# Interface edits in a nanobody designed against a MerR-type protein

The target was an HTH merR-type domain-containing protein from Pseudomonadota. The site addressed by the starting nanobody (VHH) was a largely helical surface on which leucines and alanines lay among charged side chains.

Target sequence: MTNRPRSVGTDDASEQSLTLLIGEIAHATGRSIHTIRWYESQGLLPGVQRDAAGRRRYSRHHAGWLDLMERLRCMGMSIAQLRAYTTLVKQGPASLRERRALLAAHRARVQDNIRRWTDALELIDAKVAFYDEWVANGERPAVSPHQRIRATRGGTPAALKPRRMPATTGNAQENTDEPDDP

Starting nanobody: QVQLVESGGGLVQAGGSLRLSCAASGRTNSIWLVGWFRQAPGKERESVAAIFWGSGRTHYADSVKGRFTISRDNSKNTVYLQMNSLKPEDTAVYYCAALGRFWYGSEDDYQYWGQGTQVTVSS

Co-folded model of the target and the binder:
């Protein structure tokens, strides 16, 4: 007769069920299942495990990683650059300097993009104001969108750079500055 | 930005029941995981239960399996913890926590936390 008692205590079992199934990580990230599998195929989603039934299992880290990849891509990082970053991260602490350098270069590009978008918005706002005046007054404003931007920035009268036409101002019968869009 | 508000805590006799609620407000459409945690005096905070917002799939700590049930009501942006067969060992401050998109913190940390609700189980 065997007299060996059964093992005592299994109190450390059981956190693995906080893993995500493919539909759950798709929900968590706002990505389609096809997109997530594509990232995996590109080497951008390392360490995906399989459960006993053979289904892919994702961690909360994978969800955060996919969110990071999306944000970096929206800010202009190429797939090749994302793969390079992913490869560096897989190397562990030995690659910290290279990771920093890659992200610092990307940071500089992001700052430049923010500046360019800010400049574009300033132009759009000036054009909207220009057309608001034209609609309200029934006649083309004398101050161009470009001139509005310069006046706003300077706070003092700045040298205006109107395109002086010899014909007319304002409408087709008047002297106009440089051609505008409709 | 998400705010979480717990309610339903209190004093109950051993063997009794309580239902905790966690109401979420703000930008809740990005939430994908909600968990309940507890912390007894002098102990580390521990996970109790979790629910995936989309699938409804649940997870429980071994110490509460069969006694606690986590559920959600998507129309009210609310998660519940039904606690049955309560024991003095369940006495703790219970916290609701949530994860949304674009969280880059550690695996065991959550993005949003409630203020906590006290549960006391007398013997």
């Amino acid at each position: 007769m065997t007299n060996r008692p059964r093992s005592v205590g299994t109190d450390d079992a059981s956190e693995q069920s906080l893993t995500l199934l493919i539909g759950e990580i798709a929900h968590a990230t706002g990505r389609s299942i096809h997109t997530i599998r594509w990232y995996e195929s590109q080497g951008l989603l390392p360490g995906v495990q399989r459960d006993a039934a053979g289904r892919r299992r994702y961690s909360r880290h994978h969800a955060g990683w996919l969110d990071l990849m999306e944000r970096l891509r929206c800010m202009g990082m190429s797939i090749a650059q994302l793969r390079a970053y992913t490869t560096l991260v897989k190397q562990g602490p030995a690659s910290l300097r290279e990771r920093r350098a890659l992200l610092a270069a990307h940071r500089a590009r992001v700052q430049d993009n923010i500046r360019r978008w800010t400049d574009a918005l300033e132009l759009i706002d000036a054009k909207v104001a220009f057309y608001d005046e034209w609609v309200a007054n029934g006649e083309r404003p004398a101050v161009s969108p470009h001139q509005r931007i310069r006046a706003t920035r300077g706070g003092t009268p700045a040298a205006l750079k109107p395109r002086r036409m010899p014909a007319t101002t304002g409408n087709a019968q008047e002297n106009t500055d440089e051609p505008d869009d409709p | 930005q998400v705010q979480l508000v717990e309610s339903g805590g209190g004093l109950v006799q051993a063997g009794g029941s309580l239902r905790l609620s966690c109401a979420a407000s703000g930008r809740t459409n990005s939430i994908w995981l909600v968990g309940w945690f507890r912390q007894a005096p002098g102990k580390e905070r521990e996970s109790v239960a979790a629910i995936f917002w989309g699938s409804g799939r649940t997870h429980y700590a071994d110490s509460v399996k069969g006694r606690f049930t986590i559920s959600r009501d998507n129309s009210k942006n609310t998660v519940y913890l039904q606690m049955n067969s309560l024991k003095p060992e369940d006495t703790a401050v219970y916290y609701c926590a949530a994860l949304g998109r674009f969280w880059y913190g550690s695996e065991d940390d959550y993005q949003y936390w409630g203020q906590g609700t006290q549960v006391t189980v007398s013997s």

All structures were computed, and every statement about binding was inferred from them rather than measured. Residues were numbered sequentially along each chain, without an antibody numbering scheme. Each mutant was made from, and compared with, the best binder up to that point, called the working design.

## The starting contacts of the three CDRs

Trp32→Asp replaced a CDR1 tryptophan that rested against target Leu20, Ala28, Arg60 and Ala63. The predicted binding verdict was much worse. The mutant could not be placed reliably on the target. The broad indole ring probably covered a nonpolar patch that a short, charged aspartate could not fill, even with an arginine nearby.

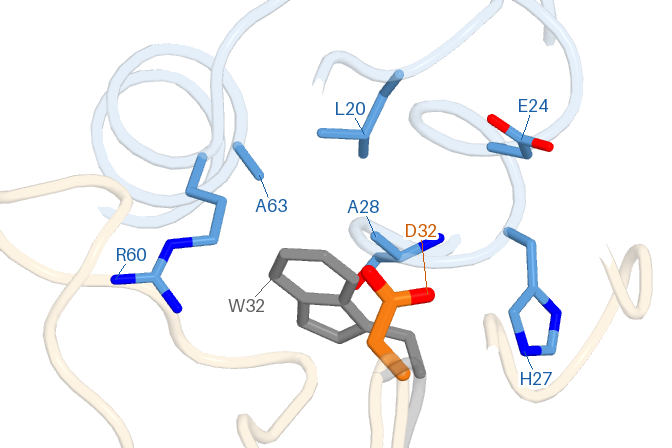
Trp32→Asp is laid onto the earlier pose, with the old side chain in gray, the new one in orange and target residues, including Leu20, Ala28, Arg60 and Ala63, in blue. Here and below, any dashes link polar atoms that lie close in one sampled model; a bond that most other predictions lack is treated as absent in the text.

Tyr104→His altered a CDR3 residue that lay against target Asp67 and Leu68 and hydrogen-bonded to target Arg71. In silico, the edit had little effect on affinity, and it was not kept. Histidine only grazed Arg71, which suggested that the tyrosine's contacts contributed little in this pose.

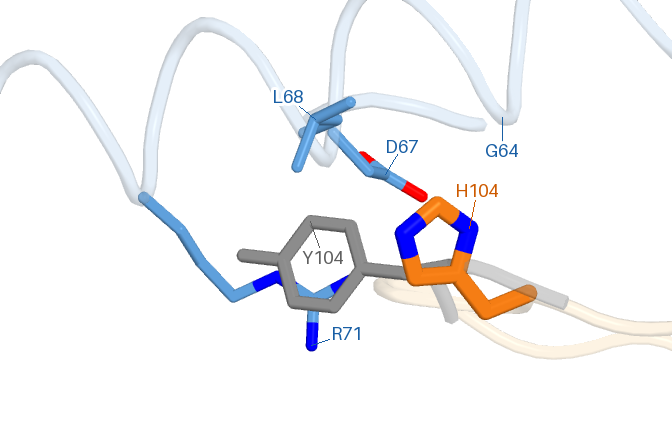
Tyr104→His is shown beside target Gly64, Asp67, Leu68 and Arg71.

Trp32→Leu and Phe52→Val changed two aromatic residues that shared target Leu20, with Phe52 of CDR2 also touching target Glu24. As a result of the pair, predicted affinity was lost. No dependable pose emerged. Both replacements were hydrophobic but smaller, so size or ring shape may have mattered, although their effects could not be separated.

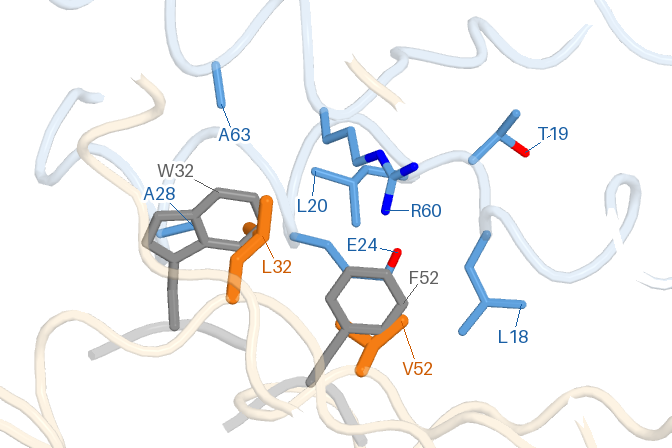
Trp32→Leu and Phe52→Val are shown near target Leu20, Glu24, Ala28 and Arg60.

Ser55→Glu in CDR2 and Tyr110→Glu in CDR3 replaced residues that hydrogen-bonded to target Glu24 and Arg60, respectively. Modelled binding worsened greatly, and the arrangement of the complex became uncertain. Repulsion between binder Glu55 and target Glu24 was one plausible cause, and removal of the tyrosine ring from Arg60 was another.

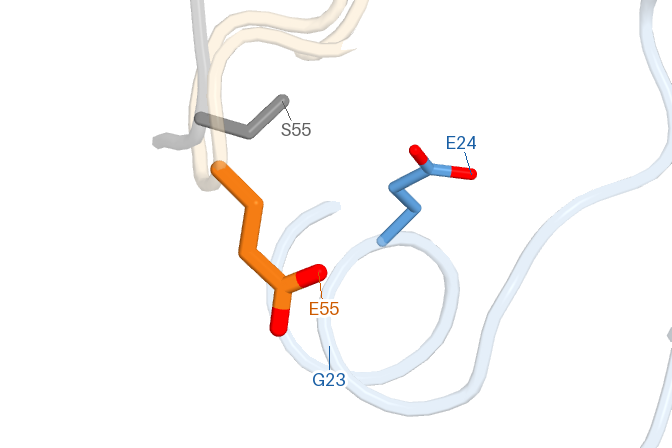
Ser55→Glu is shown beside target Gly23 and Glu24.

## The rim of the site in CDR2 and CDR3

Gly54→Asn added a side chain where CDR2 had only brushed target His27. The edit was predicted to raise affinity, and this mutant became the working design. Asn54 lay against His27 and hydrogen-bonded to it. The pose shifted, so that binder Arg101 bonded to the His27 backbone and binder Tyr104 reached target Thr29 and Ala63. Tyr104 gave up its bond to target Arg71, and binder Trp32 left Ala63. The gain may have come from the new amide, the repositioning or both.

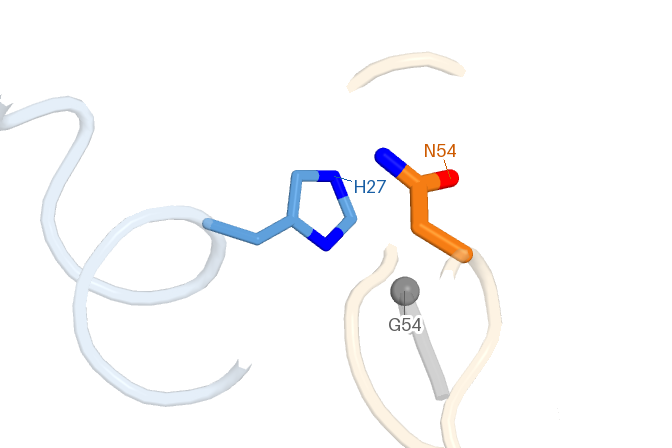
Gly54→Asn is shown beside target His27.

Phe102→Ile and Asp108→Tyr were made together in CDR3. By then Phe102 made only a glancing contact with target Asp67, and Asp108 had no consistent partner. With these edits, computed affinity was gained, and both were carried forward. Ile102 nestled against target Ala28 and Ala63 and formed a main-chain hydrogen bond with the Ala28 backbone, while Tyr108 lay across target Arg4, Pro5, Gln16 and Arg60.

The pose moved again. The backbones of binder Asn29 and Ile31 bonded to target His27, and framework Ser47 met target Glu15. The recently acquired bond from binder Arg101 was lost, as were the Tyr104 contacts with Thr29 and Ala63. A compact hydrophobe plausibly suited the two alanines, and a ring could lie along long polar side chains, but neither edit could be credited alone.

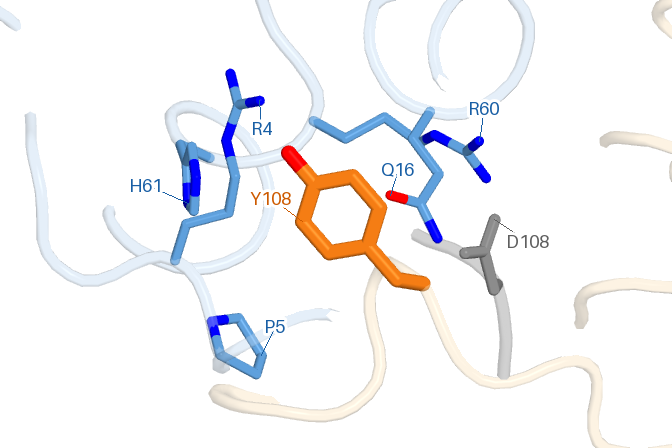
Asp108→Tyr is shown among target Arg4, Pro5, Gln16 and Arg60, with the old binder laid onto the new pose.

Tyr110→Phe removed the hydroxyl from a CDR3 residue that now touched and hydrogen-bonded to target Glu15. Predicted binding held steady, and tyrosine was retained. The phenyl ring still rested on Glu15, implying that the hydrogen bond added little, as is common where water can substitute.

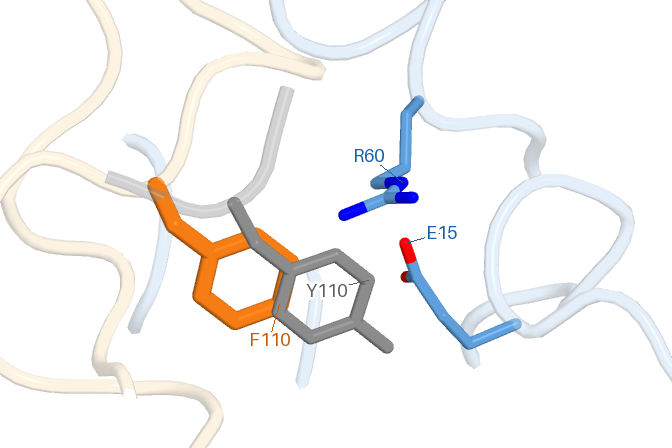
Tyr110→Phe is shown with target Glu15 and Arg60.

## The target surface from Leu18 to Ala28

Phe52→Leu exchanged the CDR2 ring on target Leu20 and Glu24 for a branched side chain. In silico, the edit lowered affinity sharply. Leucine kept both partners and added target Leu18, but contacts elsewhere disappeared: binder Asn29 with target His27, binder Arg57 with target Leu21, and binder Tyr104 with target Gly64. The local contacts did not explain the drop, though the flat ring may have helped seat the whole nanobody.

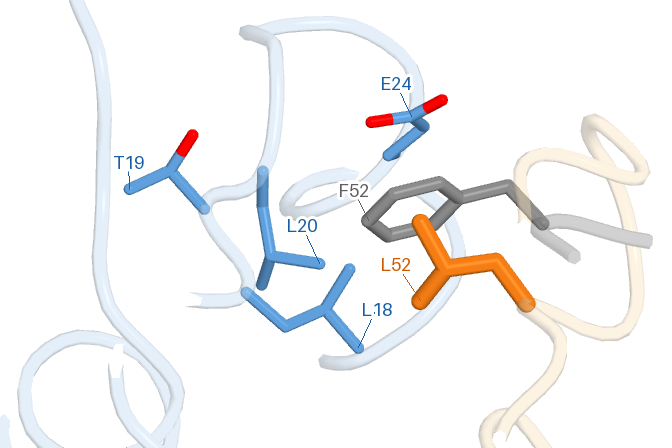
Phe52→Leu is shown against target Leu18, Thr19, Leu20 and Glu24.

Asn54→Ser shortened the CDR2 side chain that hydrogen-bonded to target His27. Predicted affinity was neither gained nor lost to any clear degree, and asparagine stayed. Serine touched His27 without bonding to it. Binder Ile31 also lost its bond to that histidine, while binder Arg101 regained one to its backbone. A small polar side chain against His27 may therefore have mattered more than any particular hydrogen bond.

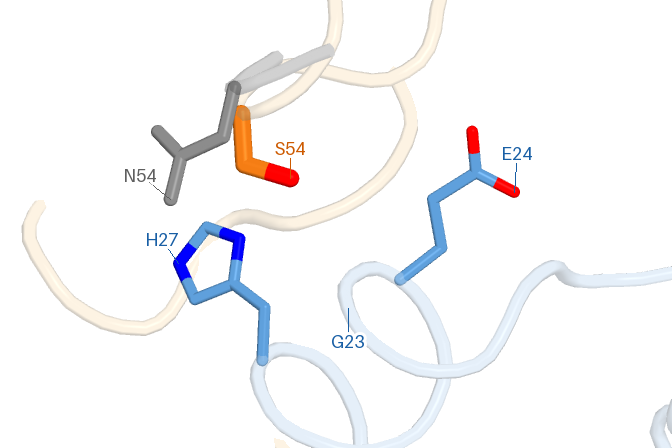
Asn54→Ser is shown near target Gly23, Glu24 and His27.

Ile102→Ser placed a hydroxyl where CDR3 met target Ala28 and Ala63 and bonded to the Ala28 backbone. The computed verdict on binding was far worse. Serine merely skimmed target Asp67, and the pose shifted. The binder also lost the backbone bonds from Asn29 and Ile31 to target His27 and from Tyr104 to Asp67. Isoleucine's nonpolar fit between the alanines probably held the loops where these bonds could form.

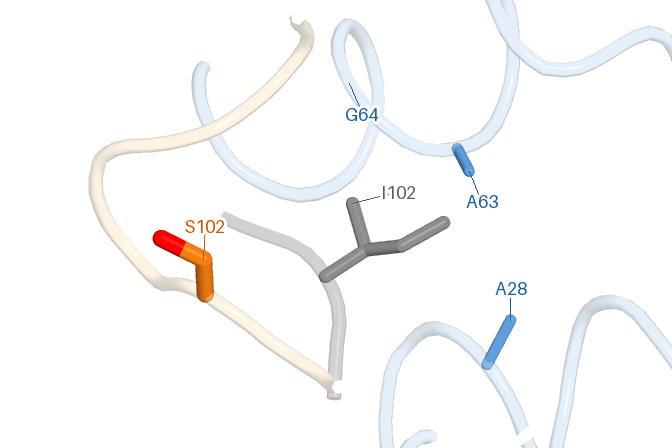
Ile102→Ser is shown with target Ala28, Ala63 and Gly64.

Gly100→Asn added a side chain to a CDR3 position in faint contact with target Ala28. The edit was not expected to alter affinity appreciably and was not adopted. Asparagine found no lasting partner, suggesting that it pointed away from useful surface. Binder Ile31 lost its bond to target His27, and framework Glu46 approached the like-charged target Asp11, with no evident net cost.

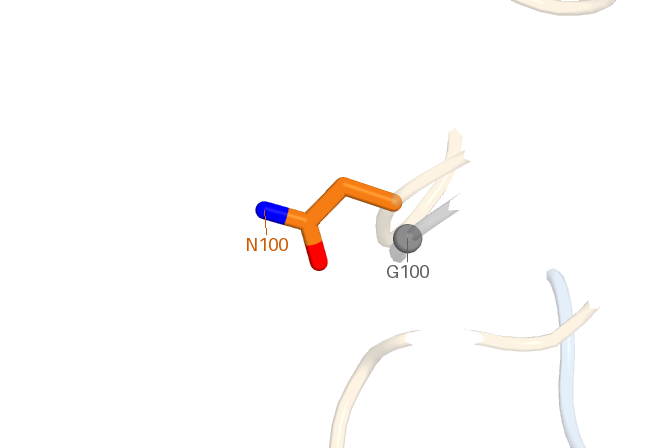
Gly100→Asn is shown with no target residue close enough to be drawn.

Arg57→Gly removed a CDR2 side chain that formed a salt bridge with target Glu24, bonded to the backbone of target Thr19 and touched target Leu21. It also lay near the target's own Arg57. As a result of the edit, much predicted affinity was lost, and no reliable pose remained. The arginine's attractions apparently outweighed the nearby positive charge, and glycine may also have loosened the loop.

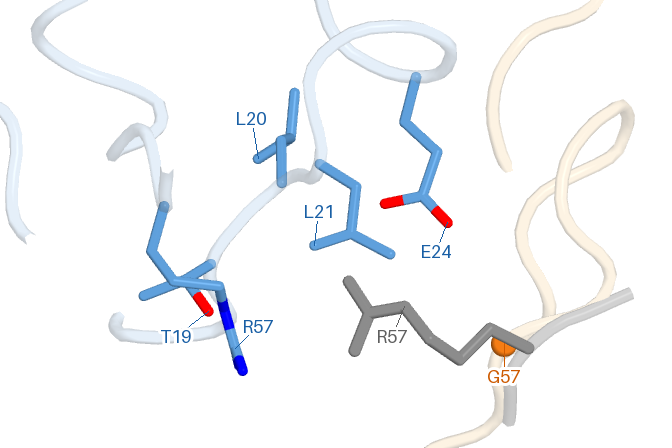
Arg57→Gly is laid onto the earlier pose beside target Thr19, Leu21, Glu24 and Arg57.

Phe52→Arg introduced a positive charge where the ring lay on target Leu20 and Glu24. Predicted binding worsened severely, and the nanobody had no well-defined position. Although arginine could in principle pair with Glu24, it probably suited the leucine surface poorly, and binder Arg57 already supplied that salt bridge.

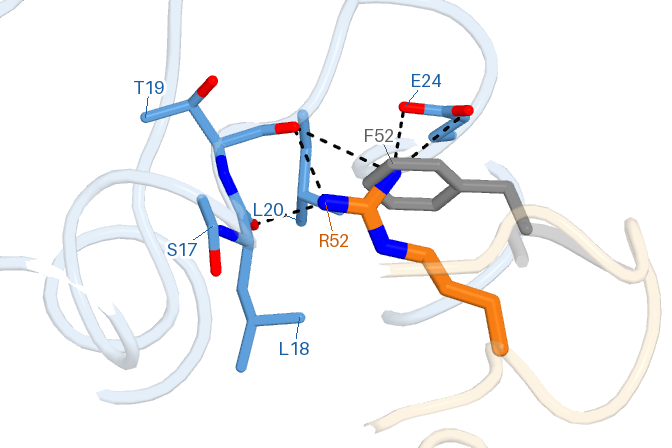
Phe52→Arg is shown near target Leu18, Thr19, Leu20 and Glu24.

## CDR3 together with the neighbouring loops

Phe52→Met and Tyr104→Ser replaced two rings. The first lay on target Leu20 and Glu24, while Tyr104 touched target Gly64 and Leu68 and bonded through its backbone to target Asp67. In silico, the pair lowered affinity greatly. Methionine contacted target Leu18 and Glu24 but missed Leu20, and serine scarcely reached Asp67. Binder Ile102 let go of target Ala28 and binder Asn29 lost its bond to target His27, although binder Leu99 met target Arg60. The result was consistent with a preference for phenylalanine at position 52, but the serine may have shared the blame.

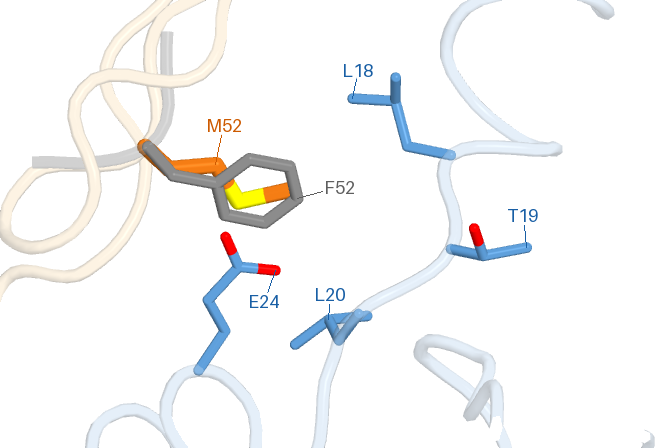
Phe52→Met is shown against target Leu18, Thr19, Leu20 and Glu24.

Trp32→Leu and Gly100→Glu changed the tryptophan that now spanned target Leu20, His27, Ala28 and Arg60, and the glycine that brushed Ala28. With these edits, modelled affinity fell steeply. Leucine retained only Ala28, and glutamate made no stable contact. In the shifted pose, binder Arg101 reached Ala28, but binder Trp53 left His27 and binder His59 lost interactions with target Ser14 and Glu15. Leucine was probably too small to bridge the patch, although a cost from the added charge could not be excluded.

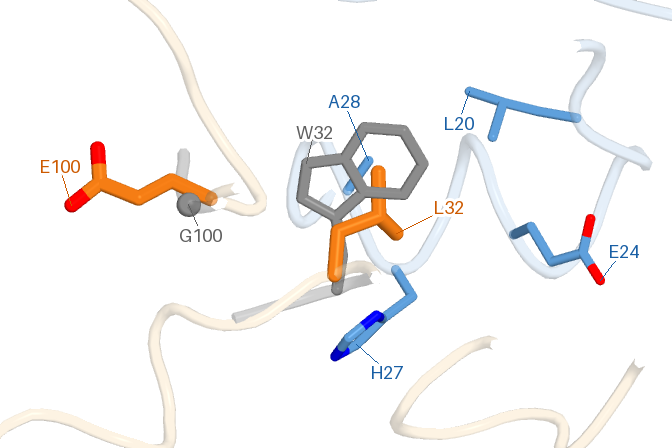
Trp32→Leu and Gly100→Glu are shown with target Leu20, Glu24, His27 and Ala28, with the old binder laid onto the new pose.

Asn54→Glu and Arg101→Asn altered the CDR2 residue bonded to target His27 and a CDR3 residue lying along target Thr29 and Gly30. The predicted binding verdict was much worse. Glutamate touched His27 without a hydrogen bond, and Asn101 had no steady partner. Binder Asn29 and Trp53 lost their interactions with His27, and binder Ile102 lost its bond to target Ala28. New contacts from binder Leu99 to target Arg60 and from Ile102 to target Asp67 did not compensate. The loss of arginine's reach, or added negative charge near target Glu24, may have been responsible.

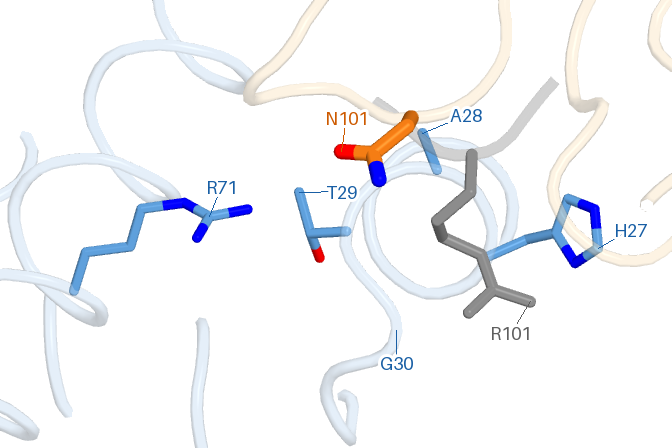
Arg101→Asn is shown near target His27, Ala28, Thr29 and Gly30.

## The interface as a whole

The best design overall carried Gly54→Asn, Phe102→Ile and Asp108→Tyr. It was predicted to bind far better than the starting nanobody, and its interface was modelled with moderate confidence.

Final nanobody: QVQLVESGGGLVQAGGSLRLSCAASGRTNSIWLVGWFRQAPGKERESVAAIFWNSGRTHYADSVKGRFTISRDNSKNTVYLQMNSLKPEDTAVYYCAALGRIWYGSEYDYQYWGQGTQVTVSS

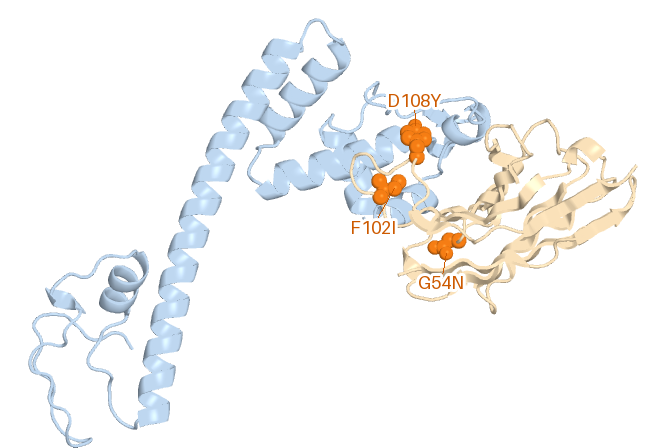
The final complex is shown with the target in pale blue, the binder in pale orange and the side chains that differ from the start as orange spheres.

The predictions favored a well-fitted nonpolar core over target Leu20, Ala28 and Ala63, formed by large aromatic residues at binder positions 32 and 52 and isoleucine at 102. Beside it they favored binder Arg57 paired with target Glu24, and a small neutral polar residue, asparagine or serine, at binder position 54 against target His27. Binder Tyr108 extended the interface toward the target's N-terminus, though its contribution was never isolated. Binder position 110 tolerated phenylalanine, 100 tolerated asparagine, and 104 tolerated histidine in the starting pose.

The predictions disfavored replacing the binder's Trp32 or Phe52 with charged or aliphatic side chains, putting a small polar residue at 102, and removing the arginine at 57. Every mutant that introduced an acidic residue also fared poorly, although most carried a second edit. Overall, the models favored keeping the shape of the core intact and adding neutral contacts around its rim.